Researcher: The target is a putative endonuclease from Pontibacter, possibly just one domain of it, and the binder is a nanobody.

Target sequence: MMQGEPHYFVYIFGDQTHENVEIGVAGDLYKLTHTQAVPGVESKTARLVYYEHYSAESDALHRQEQLTRDSLDHAIYLIESVNPNWLDLSDTLDN

Starting nanobody: DVQLQASGGGSVQAGGSLRLSCVASQNIYNIAVMGWYRQVPGSQRERVALIMTGGTFYAGSVEGRFTISRDNAKNSIYLQMNNLKPEDSAVYYCRAISDGDYWGQGTQVTVSS

The predicted pose of the binder on its target:
């Protein structure tokens, strides 16, 4: 089996209140969302509500730093600009 | 609600190419994730390609051969499929997640050896 391209995801998890988010980088976002091992997120109701894909780790880390530096309101705006109902995106990565 | 219409399937010999199209009923530039999935009878539907902010993500079996792209002016995504193999034969479905989770009807791709 040929090795695929490197994959890095910048993700946002949100809770039911839409007032708390966790922003991170993962190489295997499917595993992260399906093993319930998300650092800093204690609730089982947290959902993957936003993600971006990068082929270079440095680009993903730069993007994560940018998003983390921004306000919570900016993160909420970003989520709602593409996912206004905060739908759980984890199953987009299935299989 | 978003309506999705997939087209471009057909029959082709191994090594050939096809281009699938999926037209959305509304603007797609503000959609969280769009993509292509495929299903062979008797198997689970599998992810082929996703397009989202920042980039694209492919199943390992198609990486390097398939390219997903987006044309916001036409409210469309495409799947360019090159160097097709018999194992690529399936019904291909497009999907979009925005205010809801929407699926198009399938388009059949058949690759003969």
């Amino acid at each position: 089996m040929m090795q695929g391209e490197p994959h890095y995801f910048v993700y946002i998890f949100g809770d039911q209140t839409h007032e708390n988010v966790e922003i991170g980088v993962a190489g295997d976002l499917y595993k992260l969302t399906h093993t319930q091992a998300v650092p800093g997120v204690e609730s089982k109701t947290a959902r993957l509500v936003y993600y971006e894909h990068y082929s270079a780790e440095s680009d993903a880390l730069h993007r994560q730093e940018q998003l983390t530096r921004d306000s919570l309101d900016h993160a909420i705006y970003l989520i709602e600009s593409v996912n206004p109902n905060w739908l759980d995106l984890s199953d987009t990565l299935d299989n | 609600d978003v309506q999705l219409q997939a087209s471009g399937g057909g029959s082709v010999q191994a090594g050939g190419s096809l281009r699938l199209s999926c037209v959305a009923s509304q603007n797609i530039y503000n959609i969280a994730v769009m993509g292509w999935y495929r299903q062979v009878p008797g198997s689970q539907r599998e992810r082929v390609a996703l397009i989202m902010t920042g980039g694209t993500f492919y199943a390992g079996s198609v990486e390097g051969r398939f390219t997903i792209s987006r044309d916001n002016a036409k409210n469309s995504i495409y799947l360019q499929m090159n160097n097709l193999k018999p194992e690529d034969s399936a019904v291909y479905y497009c999907r979009a997640i925005s205010d809801g989770d929407y699926w198009g009807q399938g388009t059949q791709v058949t690759v003969s050896s």

Where do they meet?

Modeller: At the target's strand from Tyr50 to Tyr54, nearby Phe9, and the helices and loops from Ser81 onward. The nanobody's CDR2 loop lies along the strand, CDR1 meets target Val82, and CDR3 covers target Leu89, Asp91 and Thr92. Numbering is sequential along each chain, with no antibody scheme. All structures and outcomes here are computed, not measured.

Researcher: What comes of the first round, histidine in place of Ser98 in CDR3?

Modeller: A predicted gain, and this design becomes the incumbent, the one the next change builds on. Serine only grazes the target, while histidine hydrogen-bonds to the backbone of target Val82 and rests against Val82 and Pro84. The larger polar ring probably bridges a gap that serine cannot.

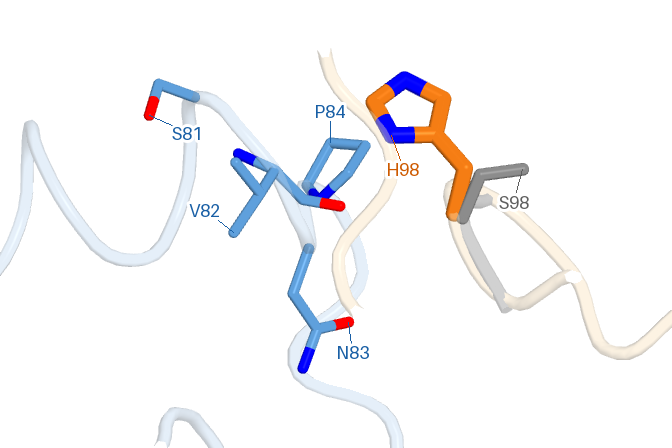
Histidine (orange) in place of Ser98 (gray), with target residues Ser81 to Pro84 in blue. Only one of the repeated predictions is pictured each time, with dashes for its possible hydrogen bonds; the description keeps to bonds found in a majority of the models.

Researcher: And arginine in place of Asn30, with phenylalanine in place of Ile31, both in CDR1?

Modeller: The pair is computed to be favorable and is carried forward. Old and new residues alike only brush the target around Val82. Elsewhere, binder Thr53 and Gly55 gain backbone hydrogen bonds with target His53, and binder Arg95 settles against target Thr92, while some packing on target Leu87 and Leu89 goes. The benefit may be indirect, and neither change can be credited alone.

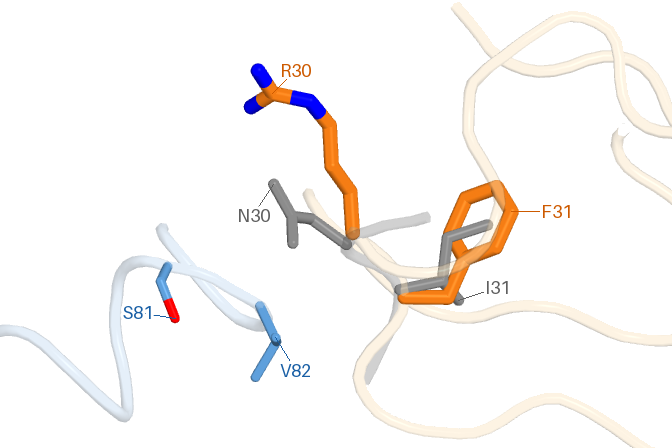
Arginine in place of Asn30 and phenylalanine in place of Ile31, near target Ser81 and Val82.

Researcher: What about glycine in place of Leu50 in CDR2?

Modeller: That is a far poorer predicted binder, so the incumbent stays. Leucine lightly touches target Tyr51, Thr92 and Leu93, whereas glycine holds no steady contact. Some new contacts form elsewhere, but binder Tyr37, Arg47 and Thr53 lose hydrogen bonds to the target. Leucine's bulk may support the residues around it.

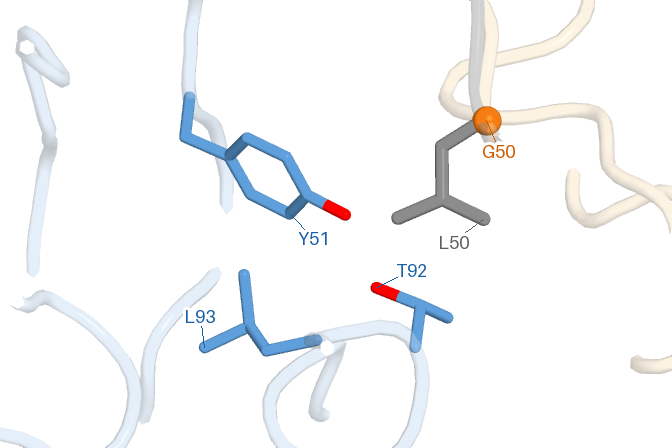
Glycine in place of Leu50, with target Tyr51, Thr92 and Leu93.

Researcher: Isoleucine in place of Phe31, together with methionine in place of Val33?

Modeller: A large predicted loss. In the incumbent these CDR1 residues skim target Val82 and Tyr51 respectively, but the variant cannot be placed reliably on the target. Since earlier designs accommodate Ile31, suspicion falls on the longer methionine, though this round does not isolate it.

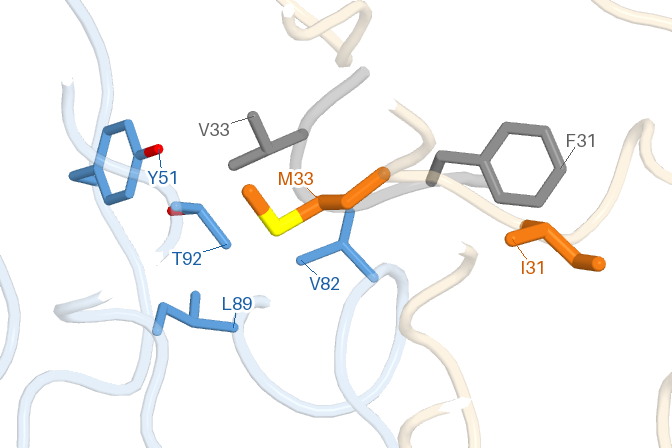
Isoleucine in place of Phe31 and methionine in place of Val33, with target Tyr51, Val82, Leu89 and Thr92.

Researcher: How does tyrosine in place of Leu50 fare, with methionine in place of Gly100 in CDR3?

Modeller: It is expected to be a much weaker binder. Leu50 sits lightly by target Tyr51, Thr92 and Leu93, and Gly100 by target Leu87. Both changes add bulk, so crowding is plausible, but there is no trustworthy bound structure to show it.

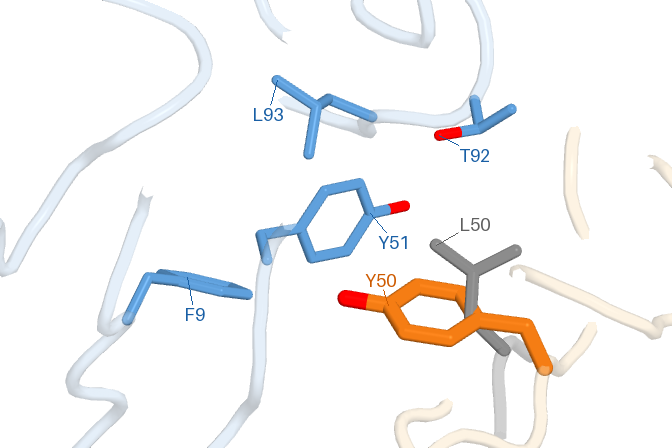
Tyrosine in place of Leu50, with target Phe9, Tyr51, Thr92 and Leu93.

Researcher: Histidine in place of Tyr29 in CDR1, and leucine in place of Arg95 in CDR3?

Modeller: Together they are computed to be strongly unfavorable, leaving the binding position uncertain. Tyr29 hardly reaches target Val82, but Arg95 forms a salt bridge with target Asp91 and leans on Thr92. Uncharged leucine cannot keep that bridge, a likely cause, although the histidine may contribute.

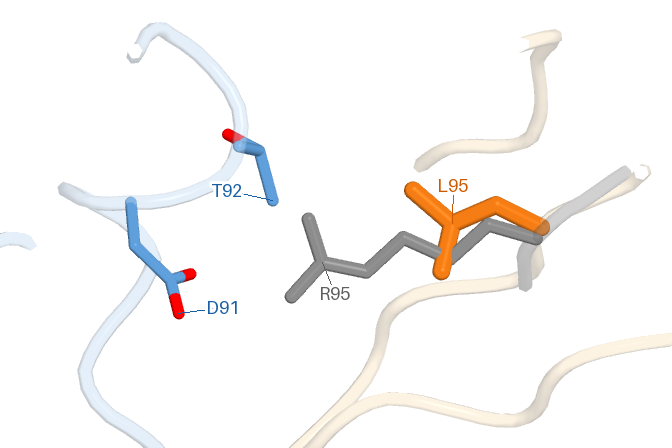
Leucine in place of Arg95, overlaid on the earlier design's pose, with target Asp91 and Thr92.

Researcher: What does arginine in place of Thr56 do in CDR2?

Modeller: Predicted binding is about level, and the incumbent keeps threonine. Either residue hydrogen-bonds to target His53 through its own backbone, which may be why the side chain matters little.

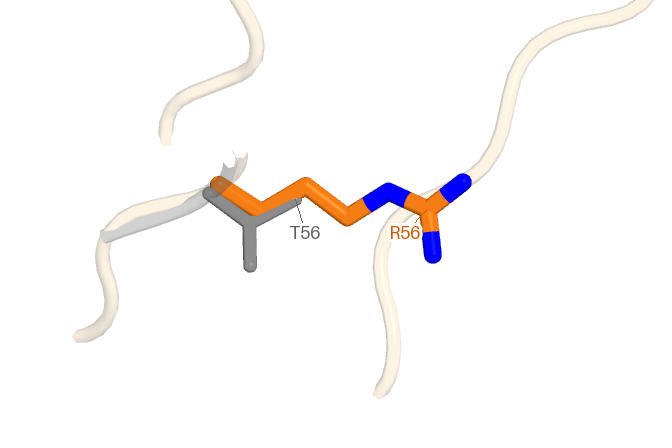
Arginine in place of Thr56, with no target residue near enough to draw.

Researcher: And proline in place of Phe31?

Modeller: Neither a predicted gain nor a loss, so Phe31 stays. Both residues just brush target Val82. Binder Ala32 picks up contact with target Leu89 while binder Arg95 gives up its packing against target Thr92, perhaps an even trade.

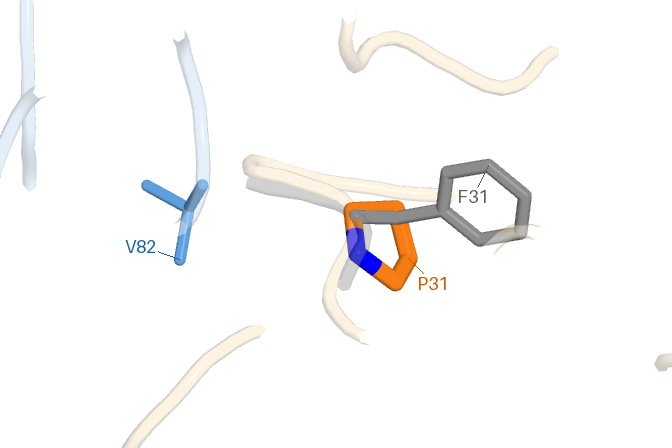
Proline in place of Phe31, beside target Val82.

Researcher: Tyrosine in place of Phe57, in CDR2?

Modeller: It is expected to bind about as well, and is not adopted. Both rings nestle against target His7, Phe9, His53 and Leu93. The aromatic surface seems to do the work, with little added by the hydroxyl.

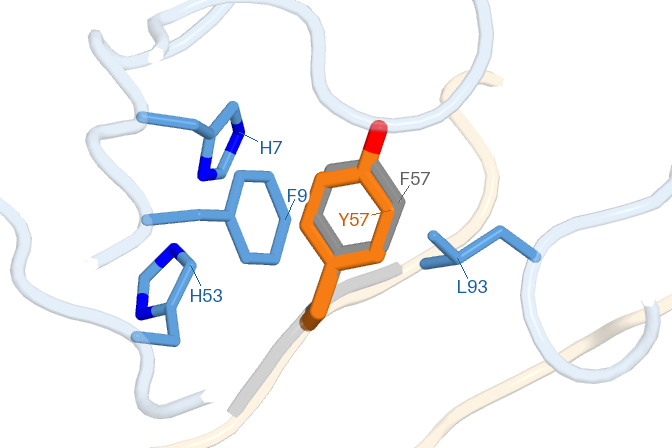
Tyrosine in place of Phe57, among target His7, Phe9, His53 and Leu93.

Researcher: What happens with phenylalanine in place of Ala32 in CDR1?

Modeller: The predicted loss is large. Alanine lies against target Val82, and their backbones share a hydrogen bond. Phenylalanine also reaches target Tyr50, Tyr51 and Leu89, but that bond disappears. Binder Arg47 lets go of target Leu93, and binder Met52 of target Glu52. The ring may wedge the surfaces apart even as it touches more residues.

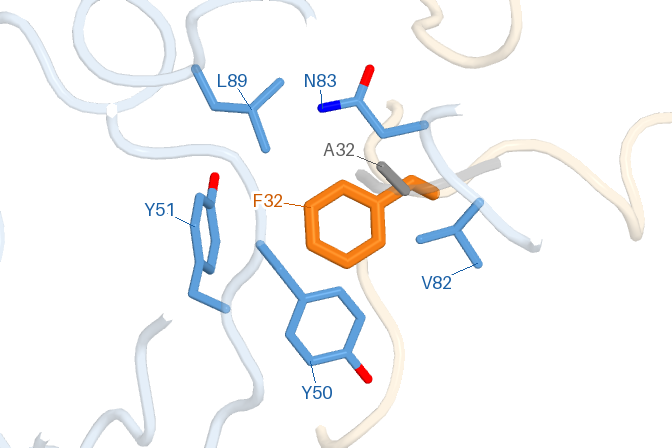
Phenylalanine in place of Ala32, with target Tyr50, Tyr51, Val82 and Leu89.

Researcher: Threonine in place of Ala32, plus tyrosine in place of Ile97 in CDR3?

Modeller: This makes a much poorer predicted binder, with no dependable bound arrangement. The incumbent has Ala32 bonded to the backbone of target Val82, and Ile97 against target Leu89 and Thr92. Both replacements are larger and more polar, so either could spoil a close fit.

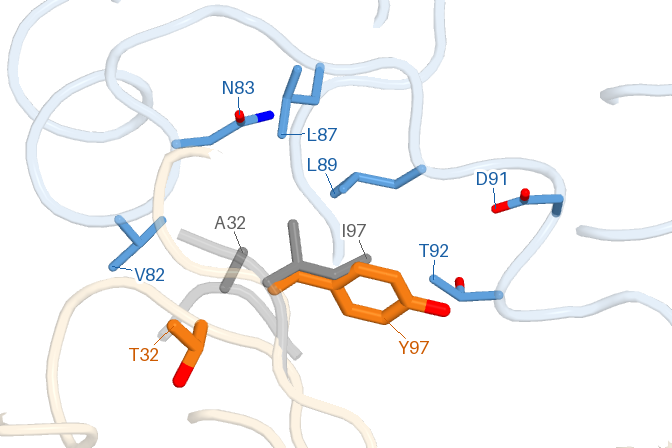
Threonine in place of Ala32 and tyrosine in place of Ile97, overlaid on the earlier design's pose, with target Val82, Leu89 and Thr92.

Researcher: How about arginine in place of Gly55, in CDR2?

Modeller: It is computed to be highly unfavorable. Gly55 pairs its backbone with that of target His53, and the variant has no reliable placement. The loop may need a conformation that glycine adopts easily, or lack room for a side chain there.

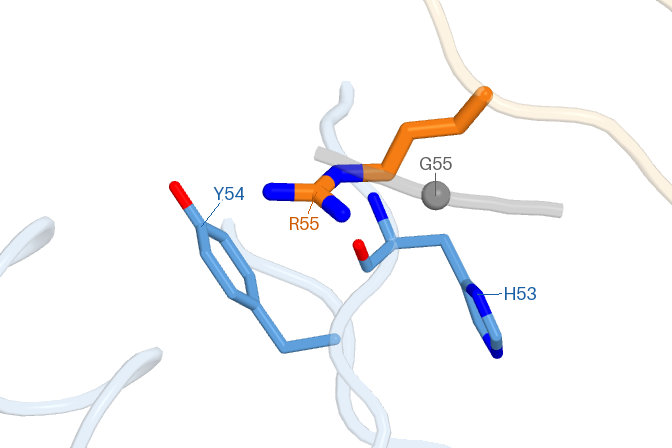
Arginine in place of Gly55, with target His53 and Tyr54.

Researcher: Isoleucine in place of Arg30?

Modeller: Predicted binding is essentially unchanged, and Arg30 remains. Both residues make only glancing contact with target Ser81 and Val82. The hydrogen bond from binder Arg47 to target Asn95 is lost at no evident cost.

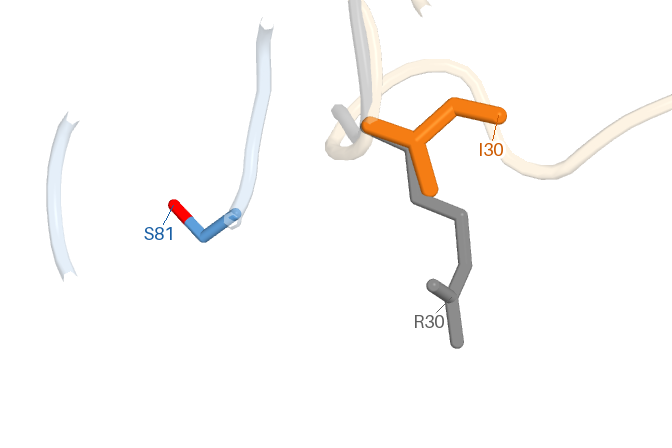
Isoleucine in place of Arg30, near target Ser81.

Researcher: What of histidine in place of Ile97, with serine in place of Gly100?

Modeller: A large predicted loss, with no credible bound structure. Ile97 covers target Leu89 and Thr92, while Gly100 grazes target Leu87. A polar ring may suit that largely nonpolar patch poorly, but the two changes cannot be separated.

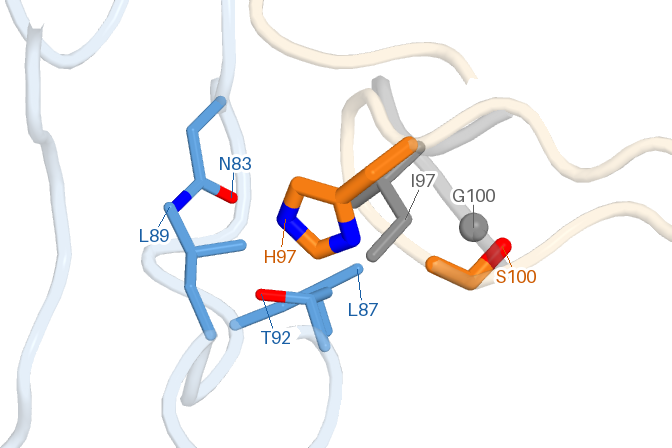
Histidine in place of Ile97 and serine in place of Gly100, overlaid on the earlier design's pose, with target Leu87, Leu89 and Thr92.

Researcher: How about arginine in place of Gly54, in CDR2?

Modeller: This is expected to be a stronger binder, and it becomes the incumbent. Glycine scarcely meets target His53 and Tyr54. Arginine lies against target Glu52 and Arg63 and makes a backbone-to-backbone hydrogen bond with His53, replacing those from binder Thr53 and Gly55. Thr53 shifts from target Glu52 to Tyr50. The added packing, perhaps helped by Glu52's negative charge, seems to outweigh repulsion from target Arg63.

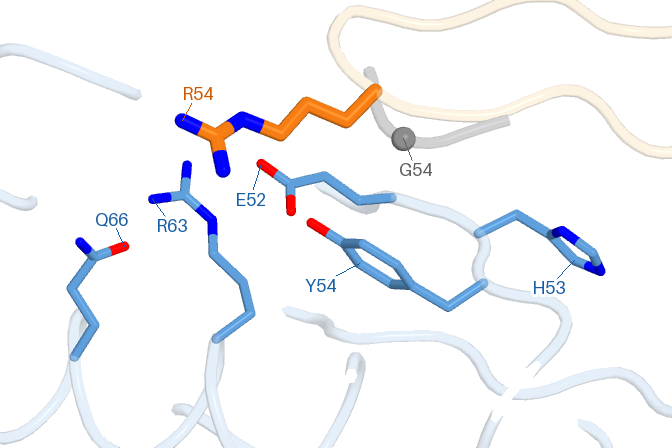
Arginine in place of Gly54, with target Glu52, His53, Tyr54, Arg63 and Gln66.

Researcher: Threonine in place of Ile97, by itself?

Modeller: That is a far poorer predicted binder, and its position on the target is unresolved. Threonine is branched like isoleucine but smaller and polar, so it probably cannot replace the packing against target Leu89 and Thr92. This fits the paired rounds that put tyrosine or histidine here.

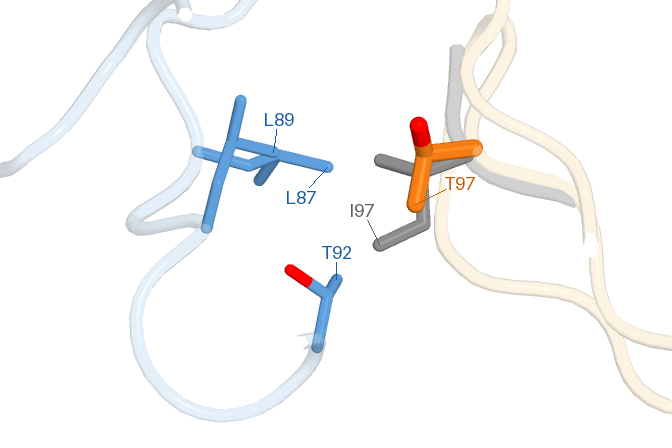
Threonine in place of Ile97, overlaid on the earlier design's pose, with target Leu87, Leu89 and Thr92.

Researcher: Leucine in place of Arg30?

Modeller: The change is computed to be neutral and is not kept. As with isoleucine, contact with target Ser81 and Val82 stays faint, and binder Arg47 loses its bond to target Asn95. Position 30 does not appear to need a charge.

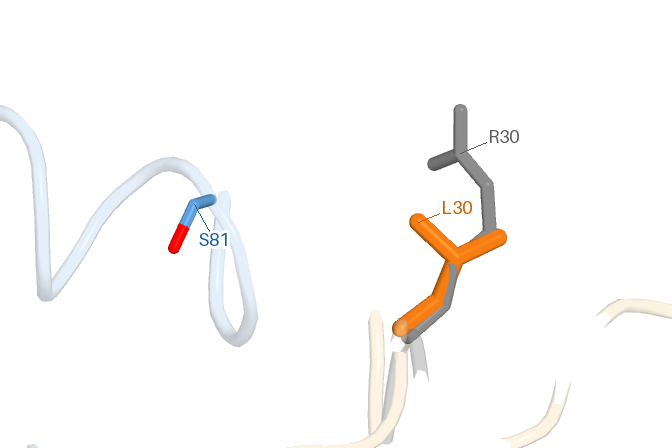
Leucine in place of Arg30, near target Ser81.

Researcher: And tyrosine in place of Phe31?

Modeller: It is expected to be a much weaker binder. Either ring only brushes target Val82, yet binder Arg47 loses its hold on target Leu93 and Asn95. The local contacts do not explain why a hydroxyl costs so much.

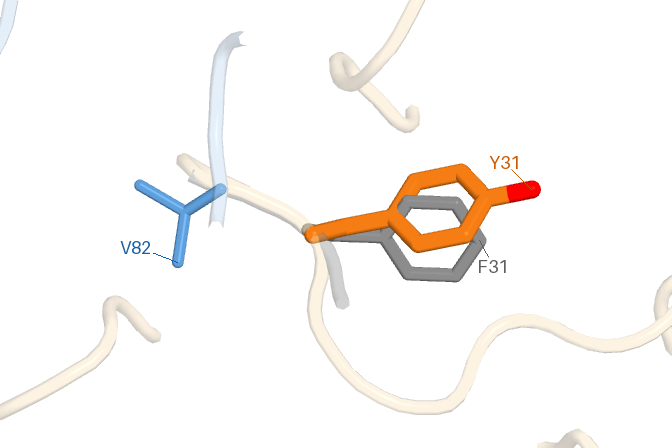
Tyrosine in place of Phe31, beside target Val82.

Researcher: Which design comes out best overall?

Modeller: The one carrying Arg30, Phe31, Arg54 and His98, a far better predicted binder than the start, with a confidently modelled interface.

Its sequence: DVQLQASGGGSVQAGGSLRLSCVASQNIYRFAVMGWYRQVPGSQRERVALIMTRGTFYAGSVEGRFTISRDNAKNSIYLQMNNLKPEDSAVYYCRAIHDGDYWGQGTQVTVSS

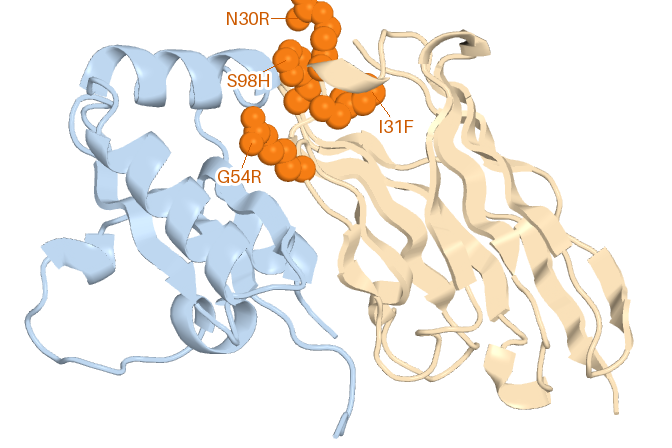
The whole final complex, with the target pale blue, the binder pale orange and side chains that differ from the start as orange spheres.

Researcher: So what does this target want from a binder?

Modeller: In CDR3, the predictions favor nonpolar isoleucine at 97 against target Leu89 and Thr92, histidine at 98 reaching the backbone of target Val82, and probably arginine at 95 for target Asp91. In CDR2, they favor backbone pairing with target His53, arginine at 54, glycine at 55, leucine at 50 and an aromatic ring at 57. Small alanine at 32 preserves its backbone bond to target Val82, while the binder's framework residues Tyr37 and Arg47 hold the target backbone at Thr92 and Leu93.

Binder positions 30 and 56 tolerate the replacements tried. The predictions argue against bulk at 32 or 55, polar residues at 97, removing the side chain at 50, and tyrosine at 31.